The target is a DUF1573 domain-containing protein from the Bacteroidota/Chlorobiota group.

Target sequence: MNKWIFSLIVGIFFQINAFSQDSTQVIRDTIFAPDAPRITFTSNTFHFGNLKMGNSVSHTFEFTNTGKKDLKILSVQTSCNCTTTLLEKKIIRPGEKGRITVIYTPKPNQKNEQKKVILVISNAINKEELLYMTGFVEP

Starting minibinder: QEGKNLFSDEELELISEIHKEMVEYLKELMDEASEQGDKELEEMTEMMWIMINRIMAKILEAQ

A model of the two together, with the target as the first chain:
């Protein structure tokens, strides 16, 4: 019964975004900040195959700071409370590697094809990276 | 009017609390859409979840 309140809050937040962000700034930062941190994942998707209900699956996403300044991981968000994350280091120096471990434990209603999304936000020039855990959950 | 003080501490606390509640509602909606096999709703709520986290990150950067 919170659909109306939810729609109003989401609408308000979208309006705030329209007023607080300038796409020109993103372009300027790309052109005039060639040394900016860059987060480069080895792979953005993990296929966990068949997972039996009651079990968990874990995967570690590795990345490198391929830029020339310190990379700071600002936020790691999950699309479901059924996933937990472990970020080894928040600050990754140029050329250094970092790791994000994701553990997926299916809820009872999560059968068959499953996709879980992890949103990684950083100070990199590619500010937002999406990671995926995909597979099939056997009842 | 510097980028560091767009919002007072009290305003940031309220914004953060609203964001937290919106994130939790969107997670619940994504779960429900997935359970019902409604892929269109699931993708729409995923997009909204991405956008509200982007907005919060931008607000924090502007401070």
């Amino acid at each position: 019964m919170n659909k109306w309140i939810f729609s109003l809050i989401v609408g308000i937040f979208f309006q705030i975004n329209a007023f607080s962000q300038d796409s020109t700034q993103v372009i300027r930062d790309t052109i005039f900040a060639p040394d900016a941190p860059r987060i480069t994942f080895t792979s953005n998707t993990f296929h966990f195959g068949n997972l039996k209900m009651g079990n968990s699956v874990s995967h570690t996403f590795e990345f490198t700071n391929t830029g020339k300044k310190d990379l700071k991981i600002l936020s790691v968000q999950t699309s479901c409370n059924c996933t937990t994350t472990l970020l080894e280091k928040k600050i990754i120096r140029p050329g250094e590697k970092g790791r994000i471990t994701v553990i997926y434990t299916p809820k009872p209603n999560q059968k068959n094809e499953q996709k879980k999304v992890i949103l990684v936000i950083s100070n990199a020039i590619n500010k937002e990276e999406l990671l995926y855990m995909t597979g099939f959950v056997e009842p | 009017q510097e980028g560091k003080n767009l919002f007072s501490d009290e305003e940031l606390e309220l914004i953060s609390e609203i964001h937290k509640e919106m994130v939790e509602y969107l997670k619940e909606l994504m779960d429900e859409a997935s359970e019902q096999g409604d892929k269109e709703l699931e993708e729409m709520t995923e997009m909204m979840w991405i956008m509200i986290n982007r907005i919060m990150a931008k607000i924090l950067e502007a401070q």

Every structure and effect on binding described here was computed, not measured in an experiment.

The first mutant was L14K+E35S, both in the binder's first helix. L14 had no stable contact with the target, while E35 lay against target N109 and hydrogen-bonded to it. The pair ranked better and became the working design. K14 made no lasting contact either, S35 only grazed N109, and the binder shifted on the target. No new contact explained the gain, and neither swap could be credited alone.

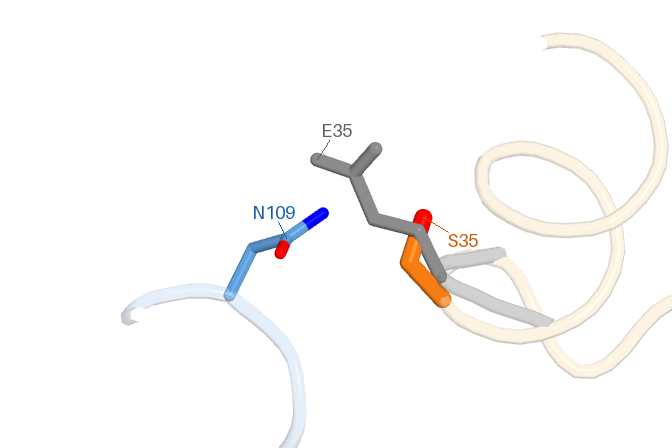
E35S beside target N109, with the old side chain in gray, the new one in orange and the target in blue. Dashes in these pictures mark polar contacts in a single prediction; the text counts only contacts that most of the models share.

D31Q+W49I changed an aspartate that hydrogen-bonded to target N109 and Q110, and a second-helix tryptophan that lay across target Q77, T78, S79, V117 and L119. Predicted binding was far weaker. The model could no longer place the binder reliably. Isoleucine probably could not cover the surface that the broad indole ring had, though losing the charge at 31 may also have mattered.

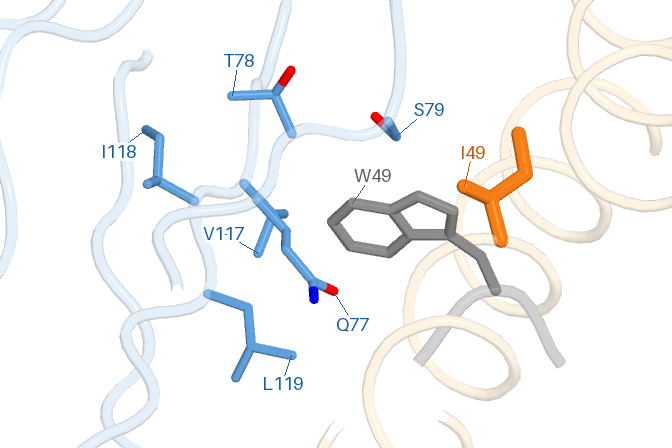
W49I with target Q77, T78, S79, V117 and L119.

Next came I50F+I55V in the second helix, where I50 rested on target L130 and I55 had no consistent partner. This mutant underperformed the working design by a wide margin in silico. F50 reached target L119 and E128 as well as L130, binder W49 gained a hydrogen bond to the backbone of target T78, and V55 remained unengaged. The added contacts did not explain the drop; the ring may have fitted awkwardly, or valine may have weakened the helix.

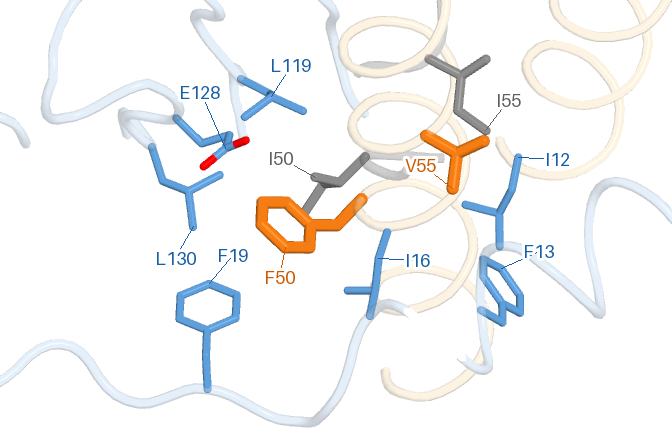
I50F and I55V with target I12, F13, I16, L119, E128 and L130.

E24L+I52K+E61T replaced the binder's hydrogen-bond partner for target N81 (E24), an isoleucine with no regular target contact, and its salt-bridge partner for target K127 (E61). It ranked far worse, with no dependable binding arrangement. Removing both carboxylates could have contributed, as could placing a charge where I52 may have helped hold the helices together.

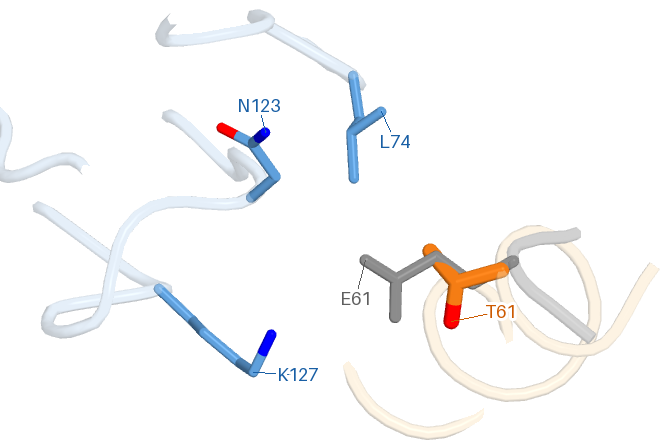
E61T with target L74, N123 and K127.

In E24D+M51I, the glutamate bonded to target N81 was shortened, and second-helix M51, which had no persistent target contact, became branched. The combination was computed to be strongly unfavorable. Neither new residue held on to the target. Aspartate was probably too short to reach N81, but how much of the penalty came from that and how much from M51I was unclear.

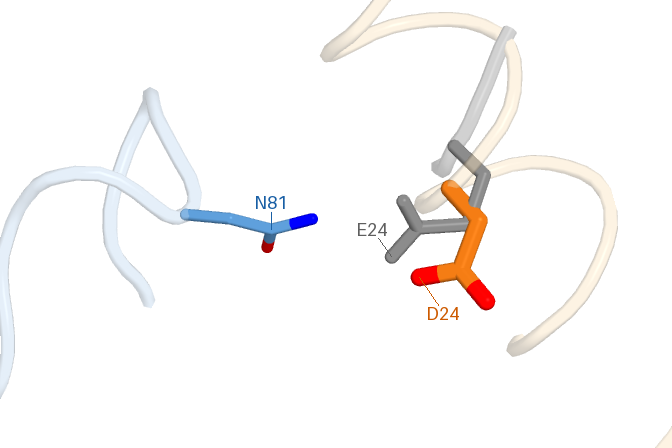
E24D beside target N81.

E24D+K27Q+I50D altered both binder residues that hydrogen-bonded to target N81. K27 also leaned on target S79, and I50 on target L130. By the model, this mutant was much less likely to bind, and its placement was too uncertain to read contacts from. A carboxylate facing L130 was a plausible cause, since burying a charge against leucine costs hydration and offers no compensating partner.

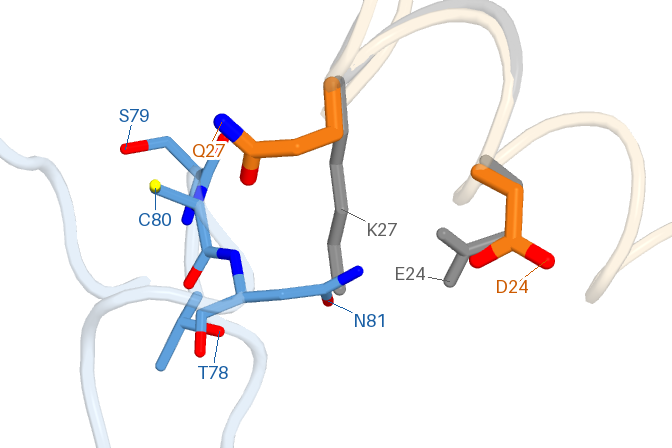
K27Q and E24D with target T78, S79, C80 and N81.

E24D+M47Q+E61Q again changed the residue bonded to target N81, along with M47, which had no stable partner, and E61, which paired with target K127. Predicted binding was weaker. D24 and Q47 made no lasting contacts, while Q61 gave up the salt bridge and settled against target L74. The lost polar links may have cost something. The drop was smaller than with E24D+M51I, hinting that M51I had carried a cost of its own.

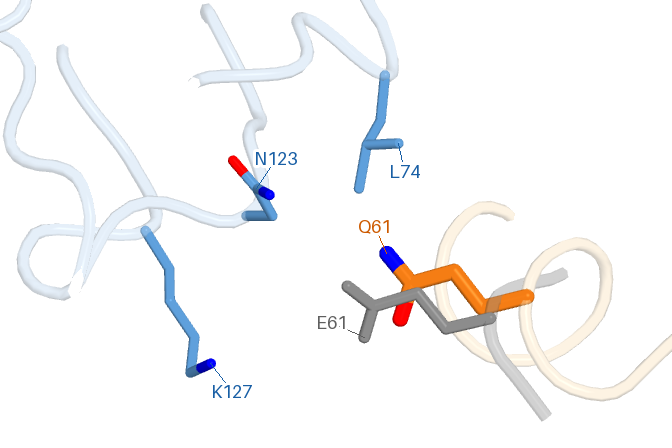
E61Q with target L74, N123 and K127.

K27E+E46A+M48R reversed the charge next to target S79 and N81, removed the glutamate paired with target K115, and put arginine in place of a methionine with no steady hold on the target. The mutant ranked far below the working design. No trustworthy complex emerged. The missing salt bridge and the loss of lysine's hydrogen-bond donor were both reasonable suspects, and R48 may have disturbed the binder's own packing.

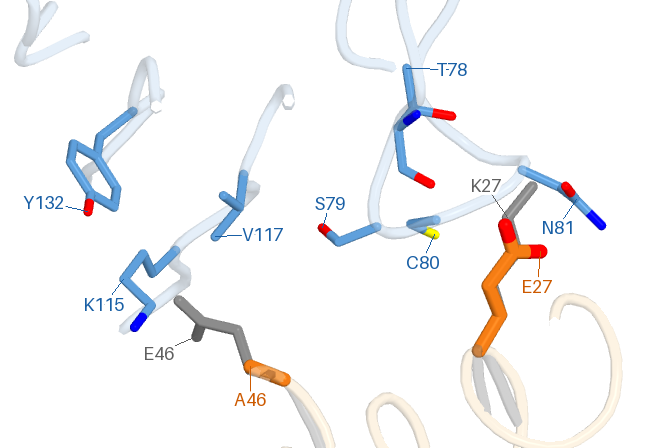
K27E and E46A with target S79, N81, K115 and V117.

M22H+E24H put histidines into the first helix, where M22 had no consistent target contact and E24 bonded to target N81. It underperformed badly in silico. The binder moved, H22 met target L8, and H24 lost N81. Binder K27, S35 and I55 picked up contacts with target T78, N109 and I16, respectively. Those gains left the large drop unexplained, though histidine may have been a poor substitute for a flexible, nonpolar methionine.

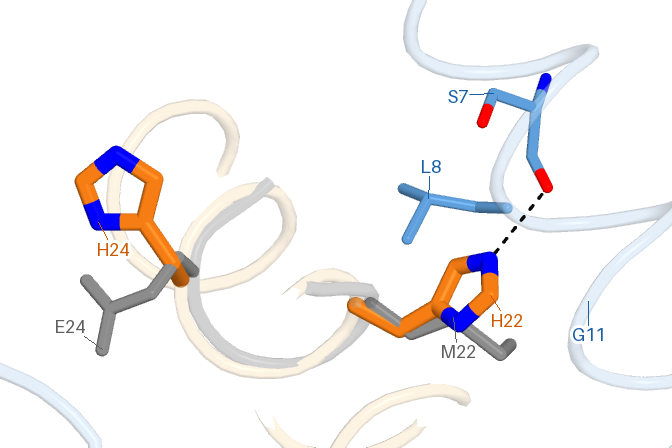
M22H and E24H with target S7, L8 and G11.

N53I+R54K changed neighbors in the second helix. N53 sat against target Q77 and L119, and R54 lay along target E128 and formed a salt bridge with it. The pair ranked worse. I53 kept the same partners, but K54 touched E128 without the salt bridge. The binder also lost its links to target N81 and I121, while gaining nonpolar contacts elsewhere. Arginine's longer reach and forked end probably suited E128 better than lysine's single amine.

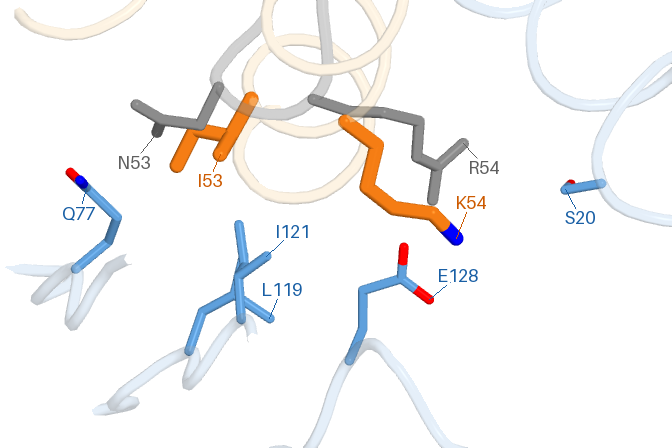
N53I and R54K with target Q77, L119, I121 and E128.

S34E+S35Q lengthened two serines near the end of the first helix, which only brushed target Q114 and N109, respectively. Predicted binding was stronger, and this became the working design. E34 formed a salt bridge with target K116 and a hydrogen bond to the backbone of target K115. Q35 rested on target Q110 and hydrogen-bonded to Q114. Binder E42 also paired with K115, while E61 let go of target K127. The longer polar side chains apparently spanned a gap that serine could not, with the acid complementing a lysine-rich stretch.

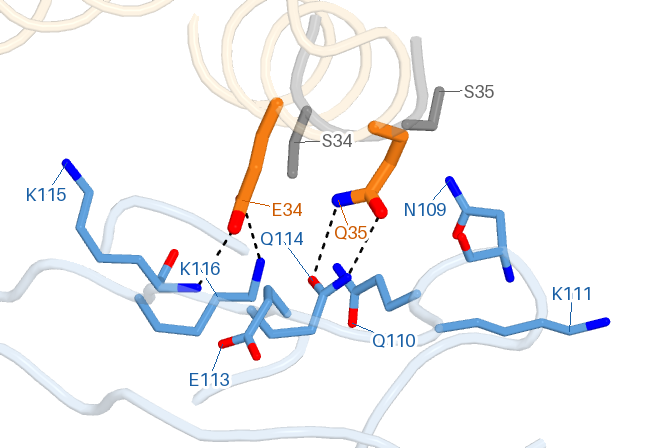
S34E and S35Q with target N109, Q110, Q114, K115 and K116.

Q35H+W49L+I50R replaced that new glutamine at target Q110 and Q114, the tryptophan covering target Q77 to S79, V117 and L119, and the isoleucine on target L130. The model rated it far less likely to bind and found no convincing placement. As in the mutant containing W49I, an aliphatic residue may have been too small to replace the indole. As in the one containing I50D, a charge may have been unwelcome beside L130.

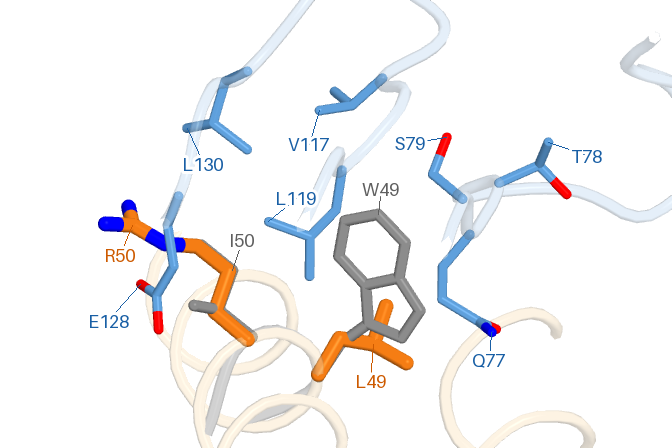
W49L and I50R with target Q77, S79, V117, L119, E128 and L130.

In M30I+I55T+A57V, the original M30 touched target S79, I55 had no regular partner, and A57 sat on target I121. The set was computed to be favorable and was carried forward as the working design. V57 reached target L74 as well as I121. I30 only skimmed S79, T55 grazed target I12 and Q15, and binder N53 lost target L119. Better filling of the nonpolar patch by valine was the simplest explanation, although that swap was never tested alone.

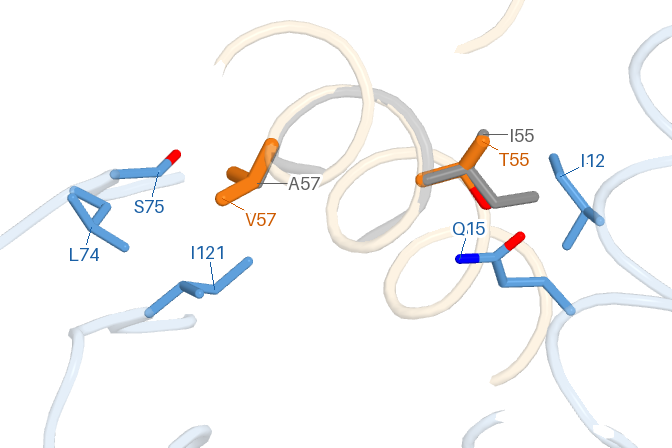
A57V and I55T with target I12, Q15, L74 and I121.

E24S+E46L removed the glutamates that hydrogen-bonded to target N81 and salt-bridged to target K115. Predicted binding was essentially unchanged, so the working design stayed. S24 had no lasting contact, and binder E42 also lost K115. However, L46 settled onto target V117, and binder K27 bonded to the backbone of target T78. The new contacts may have offset the losses, suggesting that neither glutamate was indispensable.

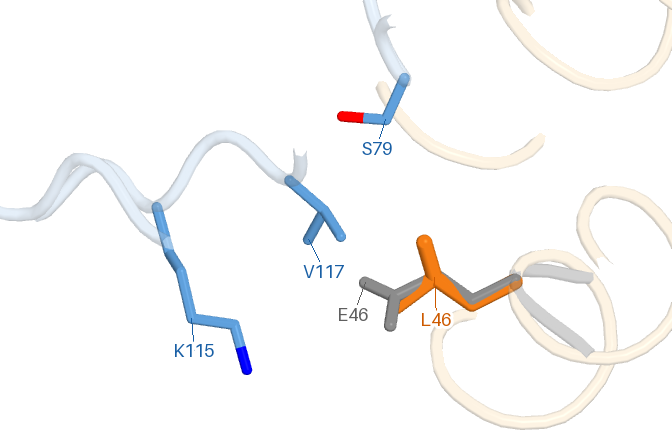
E46L with target S79, K115 and V117.

E34H+I50Y exchanged the glutamate holding target K115 and K116, and the isoleucine that now contacted both target L119 and L130. This mutant underperformed in silico. H34 bonded to the backbone of target E113 and touched Q114, but the K116 salt bridge was gone and binder Q35 no longer rested on target Q110. Y50 spread to target E128, and binder W49 bonded to the backbone of target T78, just as with F50. The lost charge pair, an oversized ring at 50, or both could have been responsible.

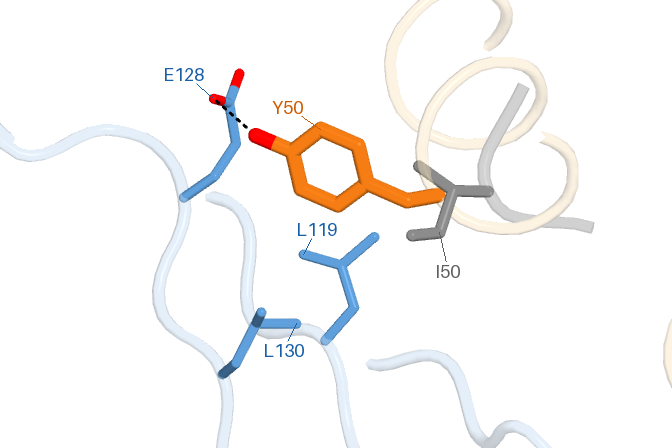
I50Y with target L119, E128 and L130.

E24K+E42K reversed the charges of binder residues linked to target N81 and K115, respectively. It ranked worse. The binder shifted, K24 lost N81, and K42 hydrogen-bonded to the K115 backbone in place of the salt bridge. Binder E46 lost its bridge to K115 too. Extra positive charge was probably a poor match for the target's lysines.

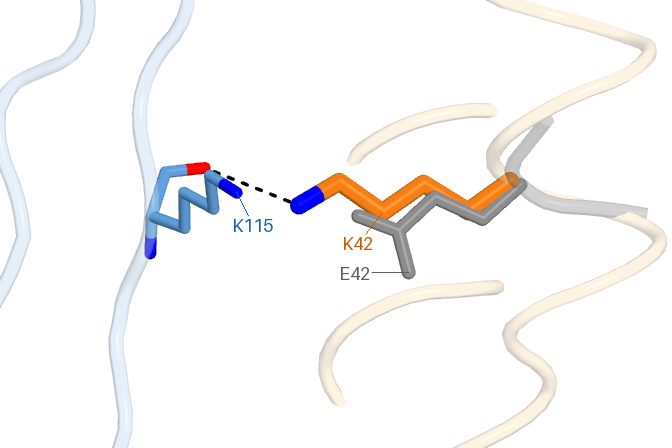
E42K beside target K115.

I18M+R54H changed a first-helix isoleucine nestled against target W4 and I5, and the arginine paired with target E128. Predicted binding fell sharply. M18 lost its grip, while H54 kept a hydrogen bond to E128 but no salt bridge. The binder repositioned, gaining hydrogen bonds to target Q77 and Q110 but losing links to C80, N81 and N109. As with R54K, the result suggested that the charge pair mattered, though the lost packing at 18 could have shared the blame.

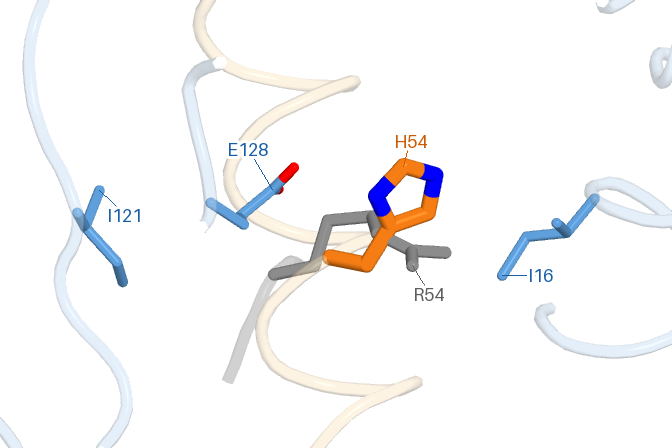
R54H with target I16, I121 and E128.

E46P+N53H+K58Q lay entirely in the second helix, where E46 paired with target K115, N53 touched target Q77, and K58 had no stable partner. It was computed to be highly unfavorable, and the model could not settle on a complex. Because leucine had been tolerated at 46, proline's disruption of the helix seemed a likelier cause than the lost salt bridge alone.

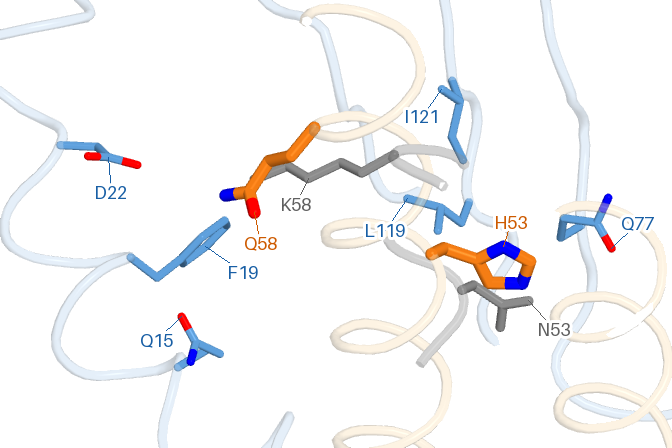
N53H and K58Q with target Q15, F19, Q77, L119 and I121.

The best design overall was the one produced by M30I+I55T+A57V. It differed from the start by L14K+M30I+S34E+E35Q+I55T+A57V, ranked far better, and had a confidently predicted interface.

Final sequence: QEGKNLFSDEELEKISEIHKEMVEYLKELIDEAEQQGDKELEEMTEMMWIMINRTMVKILEAQ

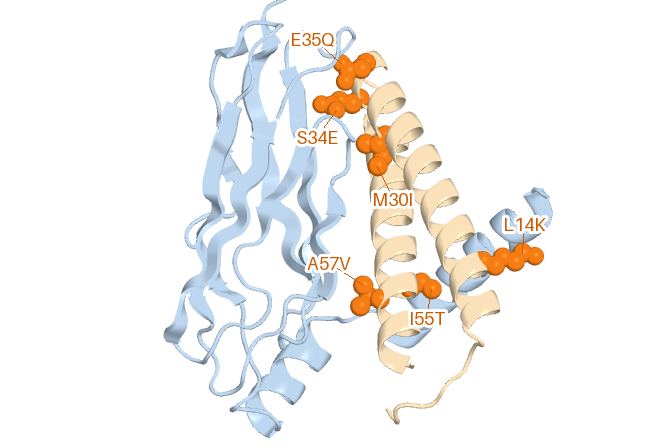
The final complex, with the target in pale blue, the binder in pale orange and the side chains that differ from the start as orange spheres.

The swaps always came in groups, so preferences at single positions are inferences. The predictions favored a nonpolar center on the binder's second helix: tryptophan at 49 across target Q77 to S79, V117 and L119, isoleucine at 50 against target L119 and L130, and valine at 57 against target L74 and I121. Binder I18, M22 and M51 added nonpolar contacts with the target's N-terminal helix.

Around that center, the predictions favored polar side chains with the reach and charge to meet their partners. Binder D31, E34 and Q35 engaged the target's lysine-rich stretch from K107 to K116, E42 paired with target K115, R54 with target E128, and K27 lay along target S79 to N81. Positions 24 and 46 had some latitude, since serine and leucine together did about as well as the glutamates. The mutants that the model disfavored suggest avoiding a smaller residue at 49, charges or aromatic rings at 50, replacements for R54, charge reversals at 27 or 42, and proline within the second helix.